# Mutational analysis of a minibinder against a Bacteroidota monooxygenase

The target was an antibiotic biosynthesis monooxygenase from Bacteroidota.

Target sequence: MNKKEIYVYAKWQVKVGKLNDVLQIMKEASQKSAEEKGNLFYKIHQSKTDENTLILFEGYENESAVESHRNSEHYKTLVLEQVLPLLENREVIVMNSLF

Starting binder sequence: SDELAAEVRERLRADPNPYAQLAYRNVEALVADPAANRRMLGYFRRFEEAGNRAAEKARAVRELAGFIAEKFGLTPEQQKEVHEELLHALFSR

Computed backbone of the complex, before any changes:
Amino acid sequence: MNKKEIYVYAKWQVKVGKLNDVLQIMKEASQKSAEEKGNLFYKIHQSKTDENTLILFEGYENESAVESHRNSEHYKTLVLEQVLPLLENREVIVMNSLF
Amino acid sequence: SDELAAEVRERLRADPNPYAQLAYRNVEALVADPAANRRMLGYFRRFEEAGNRAAEKARAVRELAGFIAEKFGLTPEQQKEVHEELLHALFSR
């Protein structure tokens, strides 16, 4: 099978007391990310057992679409500049589509 | 940290964004000055050692941008933009 889609898993542990700030920022960032030409989906999930744990699952048509996302103004200003300081931990796994 | 520094330099060099090019020129000038290079590599080491601790990584990058701004006399706007481009280069791994 010849699959070009790229998927991204991100786990964000938000600092105590910063959840609302992160969610407000991400309303704009997720909307803009989902509107990108090569984006397949951009979903943010909250853990049912730890309200400060967020899981992002994102899909892109190919590596070029991932690169376009990472070069976007909304990613740079909203995610990198504004969200990162509000997180205790961030783990990102970029994945090939297998099946 | 030398490998990370090389990756960051290449990503900045390849980015046509004018502030990425400014950041590239600043980083190249740091590399050419042994004392400044040691300080810069210290920030990259802190970035790597922070692992998944995102706020600590972000702090290391912000402080590196501050060091660059002080050393090269960047305006506040230039410092903000160089900081953003350094974040981009470092978190593109």
């Amino acid at each position: 099978m010849n699959k070009k889609e790229i998927y991204v898993y991100a786990k964000w542990q938000v600092k105590v007391g910063k959840l609302n700030d992160v969610l407000q920022i991400m309303k704009e960032a997720s909307q803009k990310s989902a509107e990108e030409k090569g984006n397949l989906f951009y979903k943010i999930h909250q853990s049912k057992t730890d309200e400060n744990t967020l899981i992002l699952f994102e899909g892109y048509e190919n590596e070029s679409a991932v690169e376009s996302h990472r070069n976007s103004e909304h990613y740079k200003t909203l995610v990198l500049e504004q969200v990162l300081p509000l997180l205790e931990n961030r783990e990102v796994i970029v994945m090939n589509s297998l099946f | 940290s030398d490998e990370l520094a090389a990756e960051v330099r290449e990503r900045l060099r390849a980015d046509p964004n004018p502030y990425a090019q400014l950041a590239y020129r600043n980083v190249e000038a740091l590399v050419a000055d042994p004392a400044a290079n040691r300080r810069m590599l210290g920030y990259f080491r802190r970035f790597e050692e922070a692992g998944n601790r995102a706020a600590e990584k972000a702090r290391a990058v912000r402080e590196l941008a501050g060091f660059i701004a002080e050393k090269f006399g960047l305006t506040p706007e230039q410092q903000k933009e160089v900081h953003e481009e350094l974040l981009h280069a470092l978190f593109s791994r």

All structures and effects described here were predicted by a structural model and remain unverified by experiment.

## 1. F91P

The modeled complex suggested that F91P loosened binding relative to the starting design, which served as the first reference. Phe91, in the binder's C-terminal loop, had rested against Leu80 and Leu84 on a target helix. With proline, the binder could not be placed reliably. Proline offers less nonpolar surface and restricts the backbone, and either property may have unseated the loop.

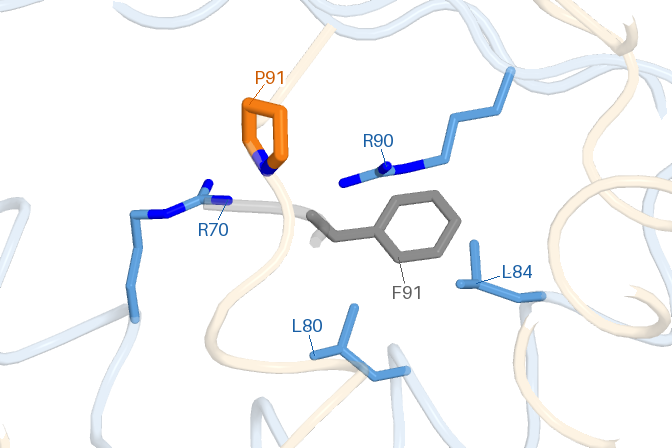
F91P overlaid on the reference pose, with the old side chain in gray, the new one in orange, and target Arg70, Leu80, Leu84 and Arg90 in blue. Only one of the repeated predictions is pictured each time, with dashes for its possible hydrogen bonds; the text counts only contacts that most of the models share.

## 2. E84W

E84W could be called a loser for predicted binding. Glu84, on binder helix 5, had touched target Lys76 while lying close to the like charges of target Glu73 and Glu81. Tryptophan removed the binder's charge there, yet no dependable binding mode emerged. Its large, rigid ring may have fitted the site poorly.

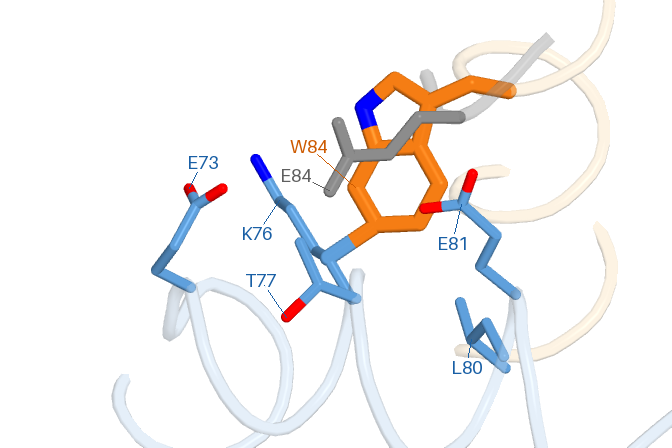
E84W beside target Glu73, Lys76, Thr77, Leu80 and Glu81.

## 3. A55I

The A55I mutant lost predicted affinity. Ala55, on binder helix 4, had sat against target Pro85 and shared a backbone hydrogen bond with target Leu87. The mutant's position on the target was uncertain. Backbone pairing draws two chains close together, which probably left too little room for a branched side chain.

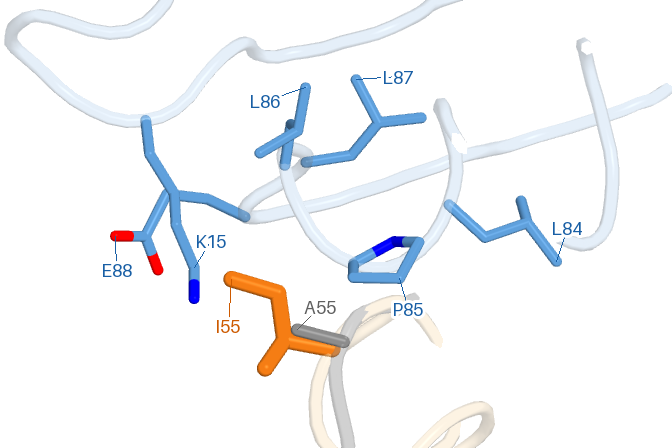
A55I overlaid on the reference pose, near target Lys15, Leu84, Pro85 and Leu87.

## 4. N52D

Swapped into the reference, N52D impaired computed binding. Binder loop residue Asn52 had lain against Asn89 and Arg90 of a target strand, pairing its backbone with that of Arg90. The mutant gave no trustworthy complex. Because aspartate has nearly the shape of asparagine, the new charge or the missing amide donor was a likelier cause than size.

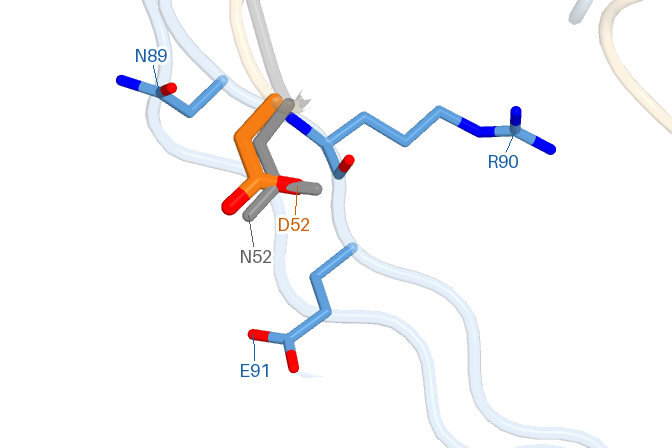
N52D overlaid on the reference pose, beside target Asn89, Arg90 and Glu91.

## 5. N52G

Checked in silico, N52G looked like a downgrade. Glycine removed the side chain that had met target Asn89 and Arg90, and the model found no convincing placement for the binder. Although glycine can still form backbone hydrogen bonds, its flexibility may have made the loop harder to hold against the strand.

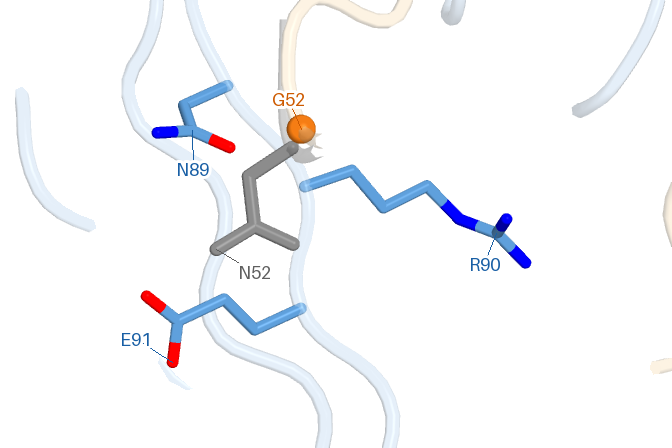
N52G beside target Asn89, Arg90 and Glu91.

## 6. R93Y

Per the model, R93Y probably enhanced recognition of the target by a large margin. Arg93, the binder's last residue, had only grazed target Arg70, another positive side chain. Tyrosine nestled among target Val8, Val66, His69, Arg70 and Tyr75 and hydrogen-bonded to target Glu58. Binder His88 also gained packing and a backbone hydrogen bond with target Arg70.

A neutral ring with a polar tip suits such a partly nonpolar pocket, although removing the arginine may itself have supplied some of the benefit. This mutant became the reference.

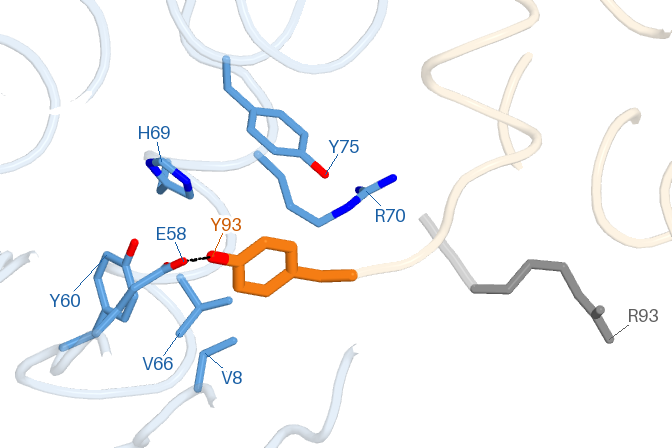
R93Y with the old binder overlaid on the new pose, among target Val8, Glu58, Tyr60, Val66, His69, Arg70 and Tyr75.

## 7. A55L

Modeling suggested that A55L greatly loosened binding relative to the new reference. Alanine had fitted closely against target Pro85 and the Leu87 backbone, whereas leucine left the binder without a well-defined position. Leucine branches farther from the backbone than isoleucine does, so their shared result pointed to bulk as the problem.

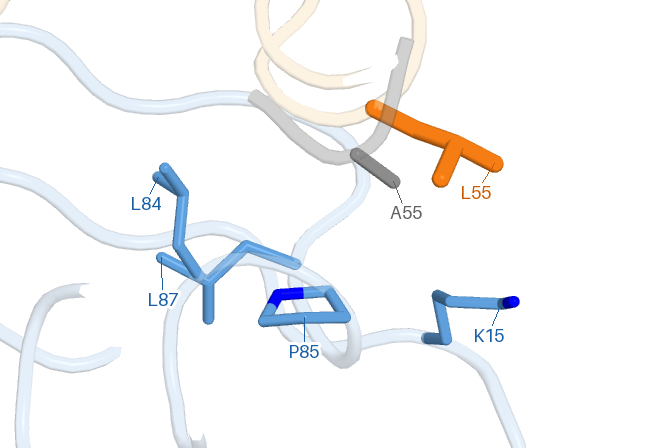
A55L near target Lys15, Leu84, Pro85 and Leu87.

## 8. E81R

E81R counted as a winner for predicted binding. Neither glutamate nor arginine at this position on binder helix 5 made a persistent contact with the target. Elsewhere, binder Asn52 gained a hydrogen bond to target Glu91, and the backbone of binder Ser92 gained one to target Arg70. Binder Glu84 shifted its packing from target Lys76 to target Glu81, and binder Tyr93 lost its packing against target Tyr75.

Direct contacts did not explain the gain, but the charge reversal may have suited the acidic target residues Glu73 and Glu81 at a distance. The reference now carried E81R/R93Y.

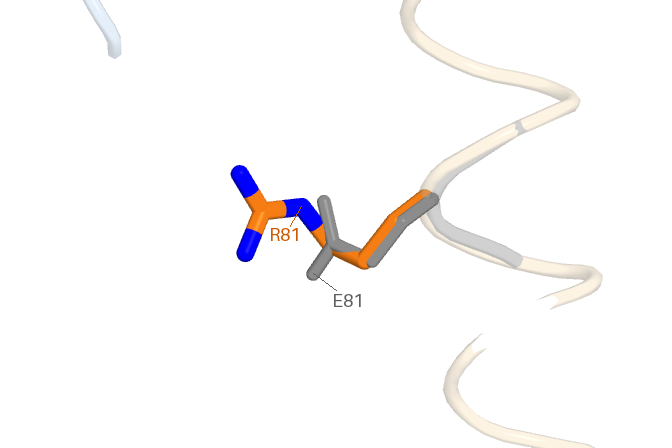
E81R on the binder, with no target residue near enough to be drawn.

## 9. A55L in the E81R/R93Y background

The A55L mutant of this reference lost much of its predicted affinity. Ala55 had touched target Pro85 and made backbone hydrogen bonds with target Leu84 and Leu87. Leucine merely brushed target Leu87 and Glu88, and binder Asn52 lost its bond to target Glu91. The larger side chain appeared to hold the backbones apart.

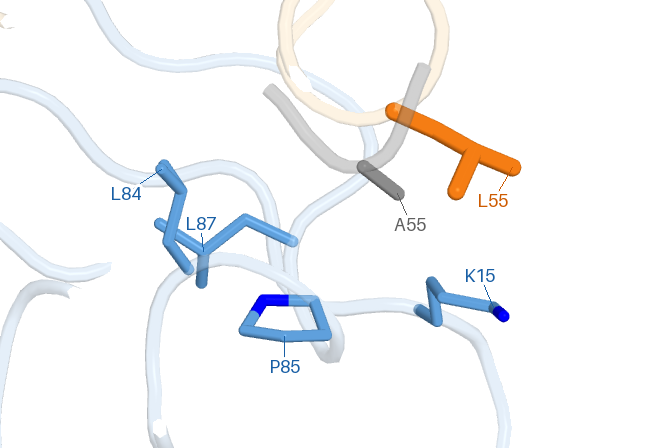
A55L in the E81R/R93Y binder, near target Lys15, Leu84, Pro85 and Leu87.

## 10. L87M

Introduced into the reference, L87M severely impaired computed binding. Leu87 of binder helix 5 had packed against target Leu80 and Glu81, but methionine reached only Leu80. On binder helix 4, Ala54 lost contact with target Leu87, and Ala58 with target Leu84. Hydrophobicity alone seemed insufficient here: the branched shape of leucine may have helped to seat both helices.

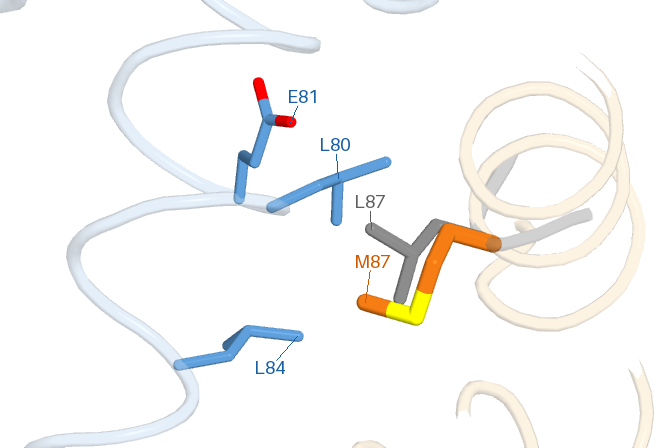
L87M facing target Leu80, Glu81 and Leu84.

## 11. A54R

In silico, A54R looked like a major downgrade. Ala54, on binder helix 4, had touched target Leu87 and paired its backbone with target Glu88. No reliable complex was obtained with arginine. The long side chain probably crowded this close approach, and its charge may also have been unwelcome near target Arg90.

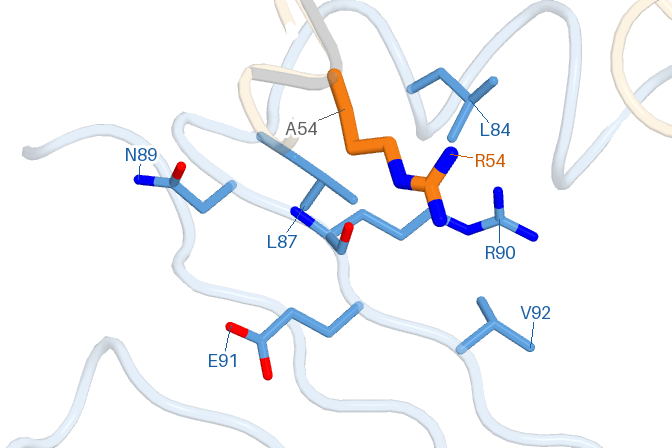
A54R overlaid on the reference pose, near target Leu84, Leu87, Asn89 and Arg90.

## 12. A54L

According to the model, A54L probably impaired recognition severely. Leucine kept alanine's contacts with target Leu87 and Glu88 and added packing against target Leu84, Asn89 and Arg90. However, backbone hydrogen bonds were lost between binder Asn52 and target Arg90 and between binder Ala55 and target Leu84, as was the bond from Asn52 to target Glu91. The extra bulk apparently displaced neighboring residues, costing more than the new packing returned.

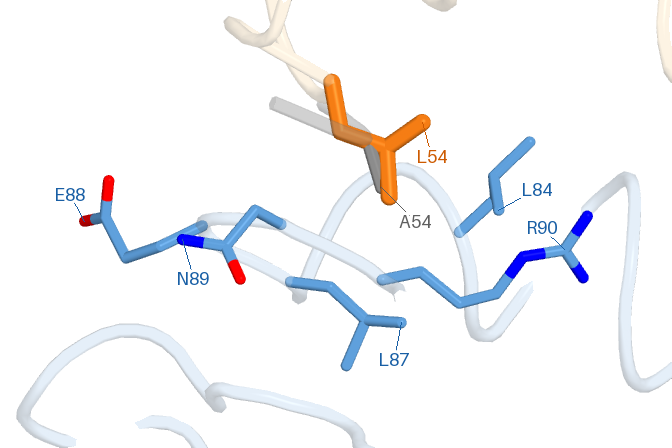
A54L among target Leu84, Leu87, Glu88, Asn89 and Arg90.

## 13. Y93N

The modeled complex suggested that Y93N bound far more loosely than the reference. In that reference, Tyr93 had packed against target Val8, Val66, His69, Arg70, Val92 and Val94, with hydrogen bonds to target residues including Glu58, Tyr60 and His69. Asparagine made only glancing contact with target Arg70, Arg90 and Val92. It seemed to give up the ring's interactions without establishing another hold.

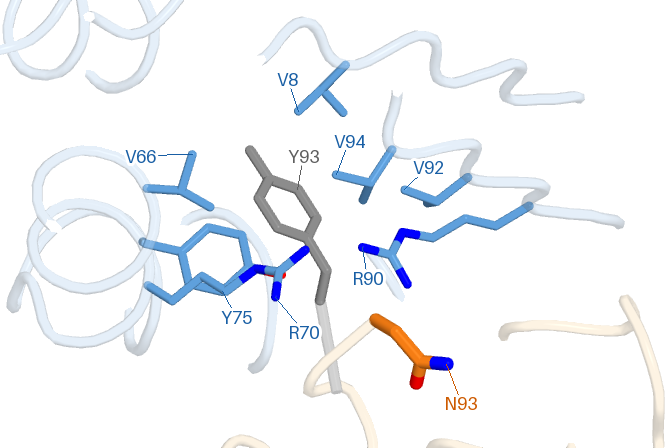
Y93N near target Val8, Val66, Arg70, Arg90, Val92 and Val94.

## 14. N52V

N52V was a heavy loser for predicted binding. Valine preserved the backbone pairing with target Arg90 and lay against target Asn89 and Glu91, but it could not replace asparagine's hydrogen bond to Glu91. Binder Ala55 also lost its backbone bond to target Leu84. A nonpolar, β-branched residue may have suited neither these polar surroundings nor the shape of the loop.

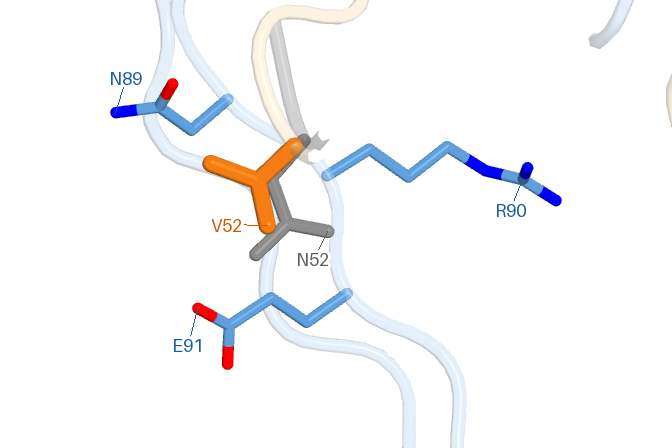
N52V beside target Asn89, Arg90 and Glu91.

## 15. N52G in the E81R/R93Y background

The N52G mutant of this reference showed a large drop in predicted affinity. The backbone bond to target Arg90 survived, but the side-chain bond to target Glu91 disappeared. A new salt bridge from binder Arg81 to target Glu73 did not compensate. Together with the aspartate and valine mutants, this implied that asparagine supplied more than backbone pairing, perhaps a favorable loop conformation.

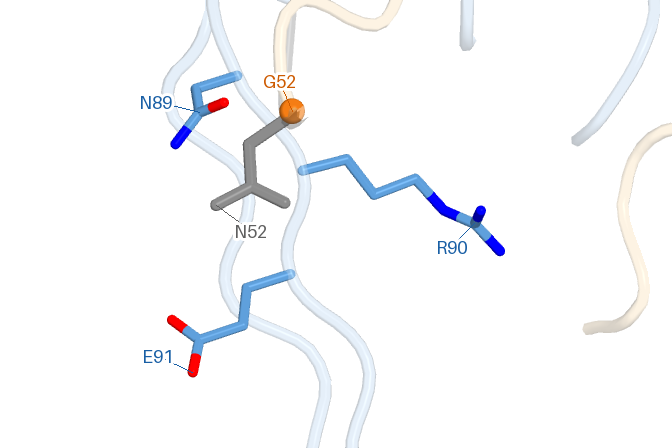
N52G in the E81R/R93Y binder, beside target Asn89, Arg90 and Glu91.

## 16. E84K

Placed in the reference, E84K impaired computed binding. Lysine replaced the like-charge approach to target Glu73 and Glu81 with a salt bridge to Glu81, a locally favorable exchange. However, binder Ala55 lost its contacts with target Leu84 and Pro85, and binder Asn52 its bond to target Glu91. These shifts did not establish a cause, but charge complementarity was evidently not enough.

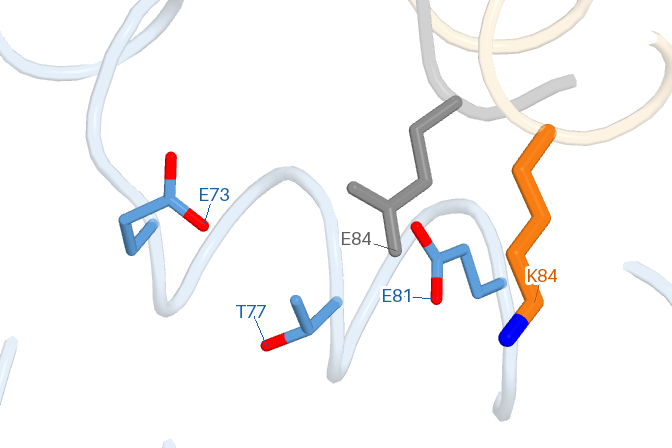
E84K facing target Glu73, Thr77 and Glu81.

## 17. A58M

Checked in silico, A58M looked like a wash. At this position on binder helix 4, methionine met target Leu84 and Pro85 just as alanine had. The contacts lost with E84K were lost here too, while others appeared, including a backbone bond between binder Ala55 and target Glu88. The site seemed to accept a longer side chain without rewarding it, and the reference kept Ala58.

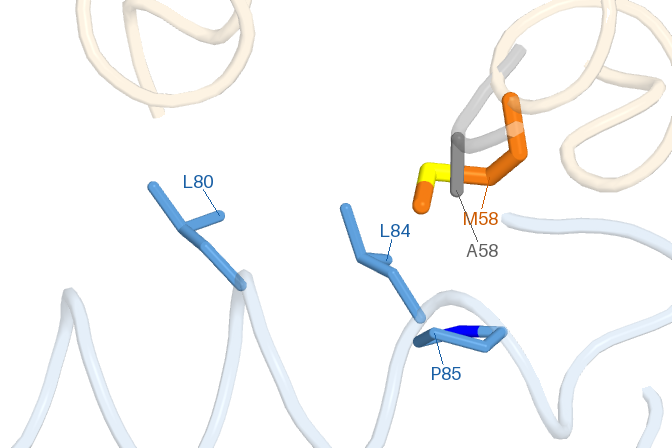
A58M near target Leu80, Leu84 and Pro85.

## 18. E84I

Per the model, E84I probably enhanced recognition of the target. Isoleucine removed the negative charge near target Glu73 and Glu81 and packed against target Lys76 and Glu81, while binder Arg81 formed a salt bridge with Glu73. The gain came despite lost hydrogen bonds from binder Asn52, Ala55 and Ser92 to target Glu91, Leu84 and Arg70, respectively, so those bonds appeared dispensable.

Tryptophan and lysine had also removed the negative charge, yet fared poorly. The advantage of isoleucine may have been a compact nonpolar surface that fitted the aliphatic stems of the target's charged side chains. E84I was carried into the reference.

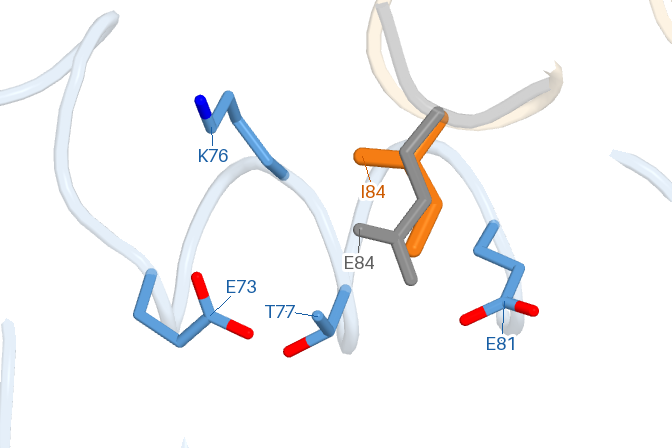
E84I facing target Glu73, Lys76, Thr77 and Glu81.

## 19. Y93S

The modeled complex suggested that Y93S left binding about unchanged. Serine gave up tyrosine's packing against target Val66, Arg70, Val92 and Val94, but its backbone hydrogen-bonded to target Tyr75 and Arg90. This alternative hold, which asparagine had not achieved, may have made up for the ring. The serine and asparagine mutants came from different references, however, so Ile84 may also have made the terminus more tolerant. Tyr93 was retained.

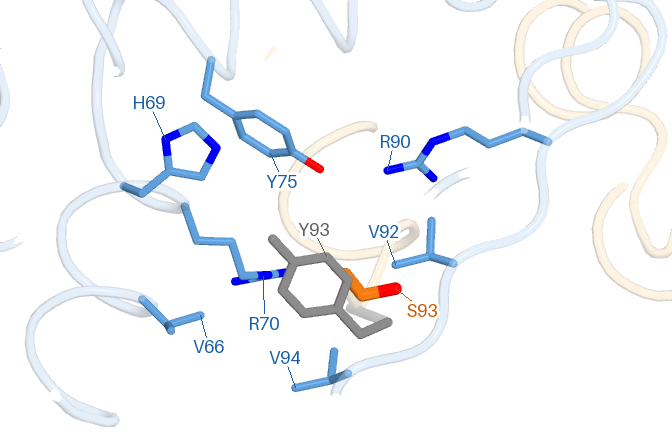
Y93S among target Val66, Arg70, Tyr75, Arg90, Val92 and Val94.

## What the target wants from a binder

The best design was E81R/E84I/R93Y, which had a confidently modeled interface and was predicted to bind far better than the starting design.

Final binder sequence: SDELAAEVRERLRADPNPYAQLAYRNVEALVADPAANRRMLGYFRRFEEAGNRAAEKARAVRELAGFIAEKFGLTPEQQKRVHIELLHALFSY

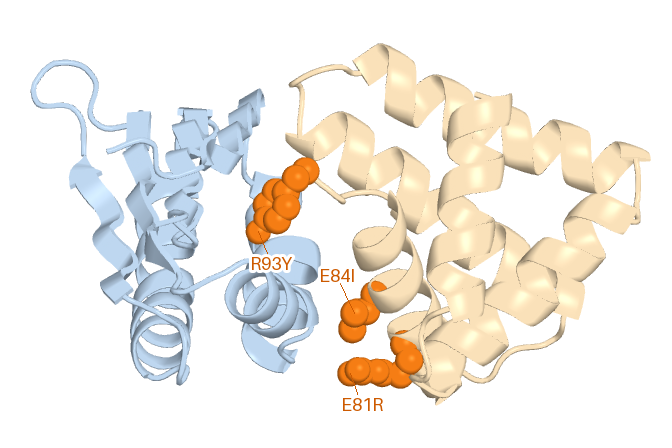
The final complex, with the target in pale blue, the binder in pale orange and the E81R/E84I/R93Y side chains as orange spheres.

Along target residues Pro85 to Arg90, the predictions favored close backbone pairing, supported by asparagine at binder position 52 and alanine at 54 and 55. Every replacement tried for Asn52 was unfavorable, as was every enlargement of those alanines. Binder position 58 tolerated methionine without benefit.

Against target Leu80 and its helical neighbors, the predictions favored nonpolar side chains of particular shapes: leucine over methionine at binder position 87, phenylalanine over proline at 91, and isoleucine over glutamate, lysine or tryptophan at 84. Around this patch, binder Lys80, Arg81 and Glu85 formed salt bridges with target Glu81, Glu73 and Lys76, respectively, and binder His88 hydrogen-bonded to target Arg70 and Asn71. Of these binder positions only 81 was varied, and arginine was preferred to glutamate.

At binder position 93, the predictions favored a residue that could anchor the terminus, either tyrosine through its ring or, in the final background, serine through its backbone. They argued against arginine or asparagine there, against acidic residues at binder positions 81 and 84, and against added bulk where the two backbones met.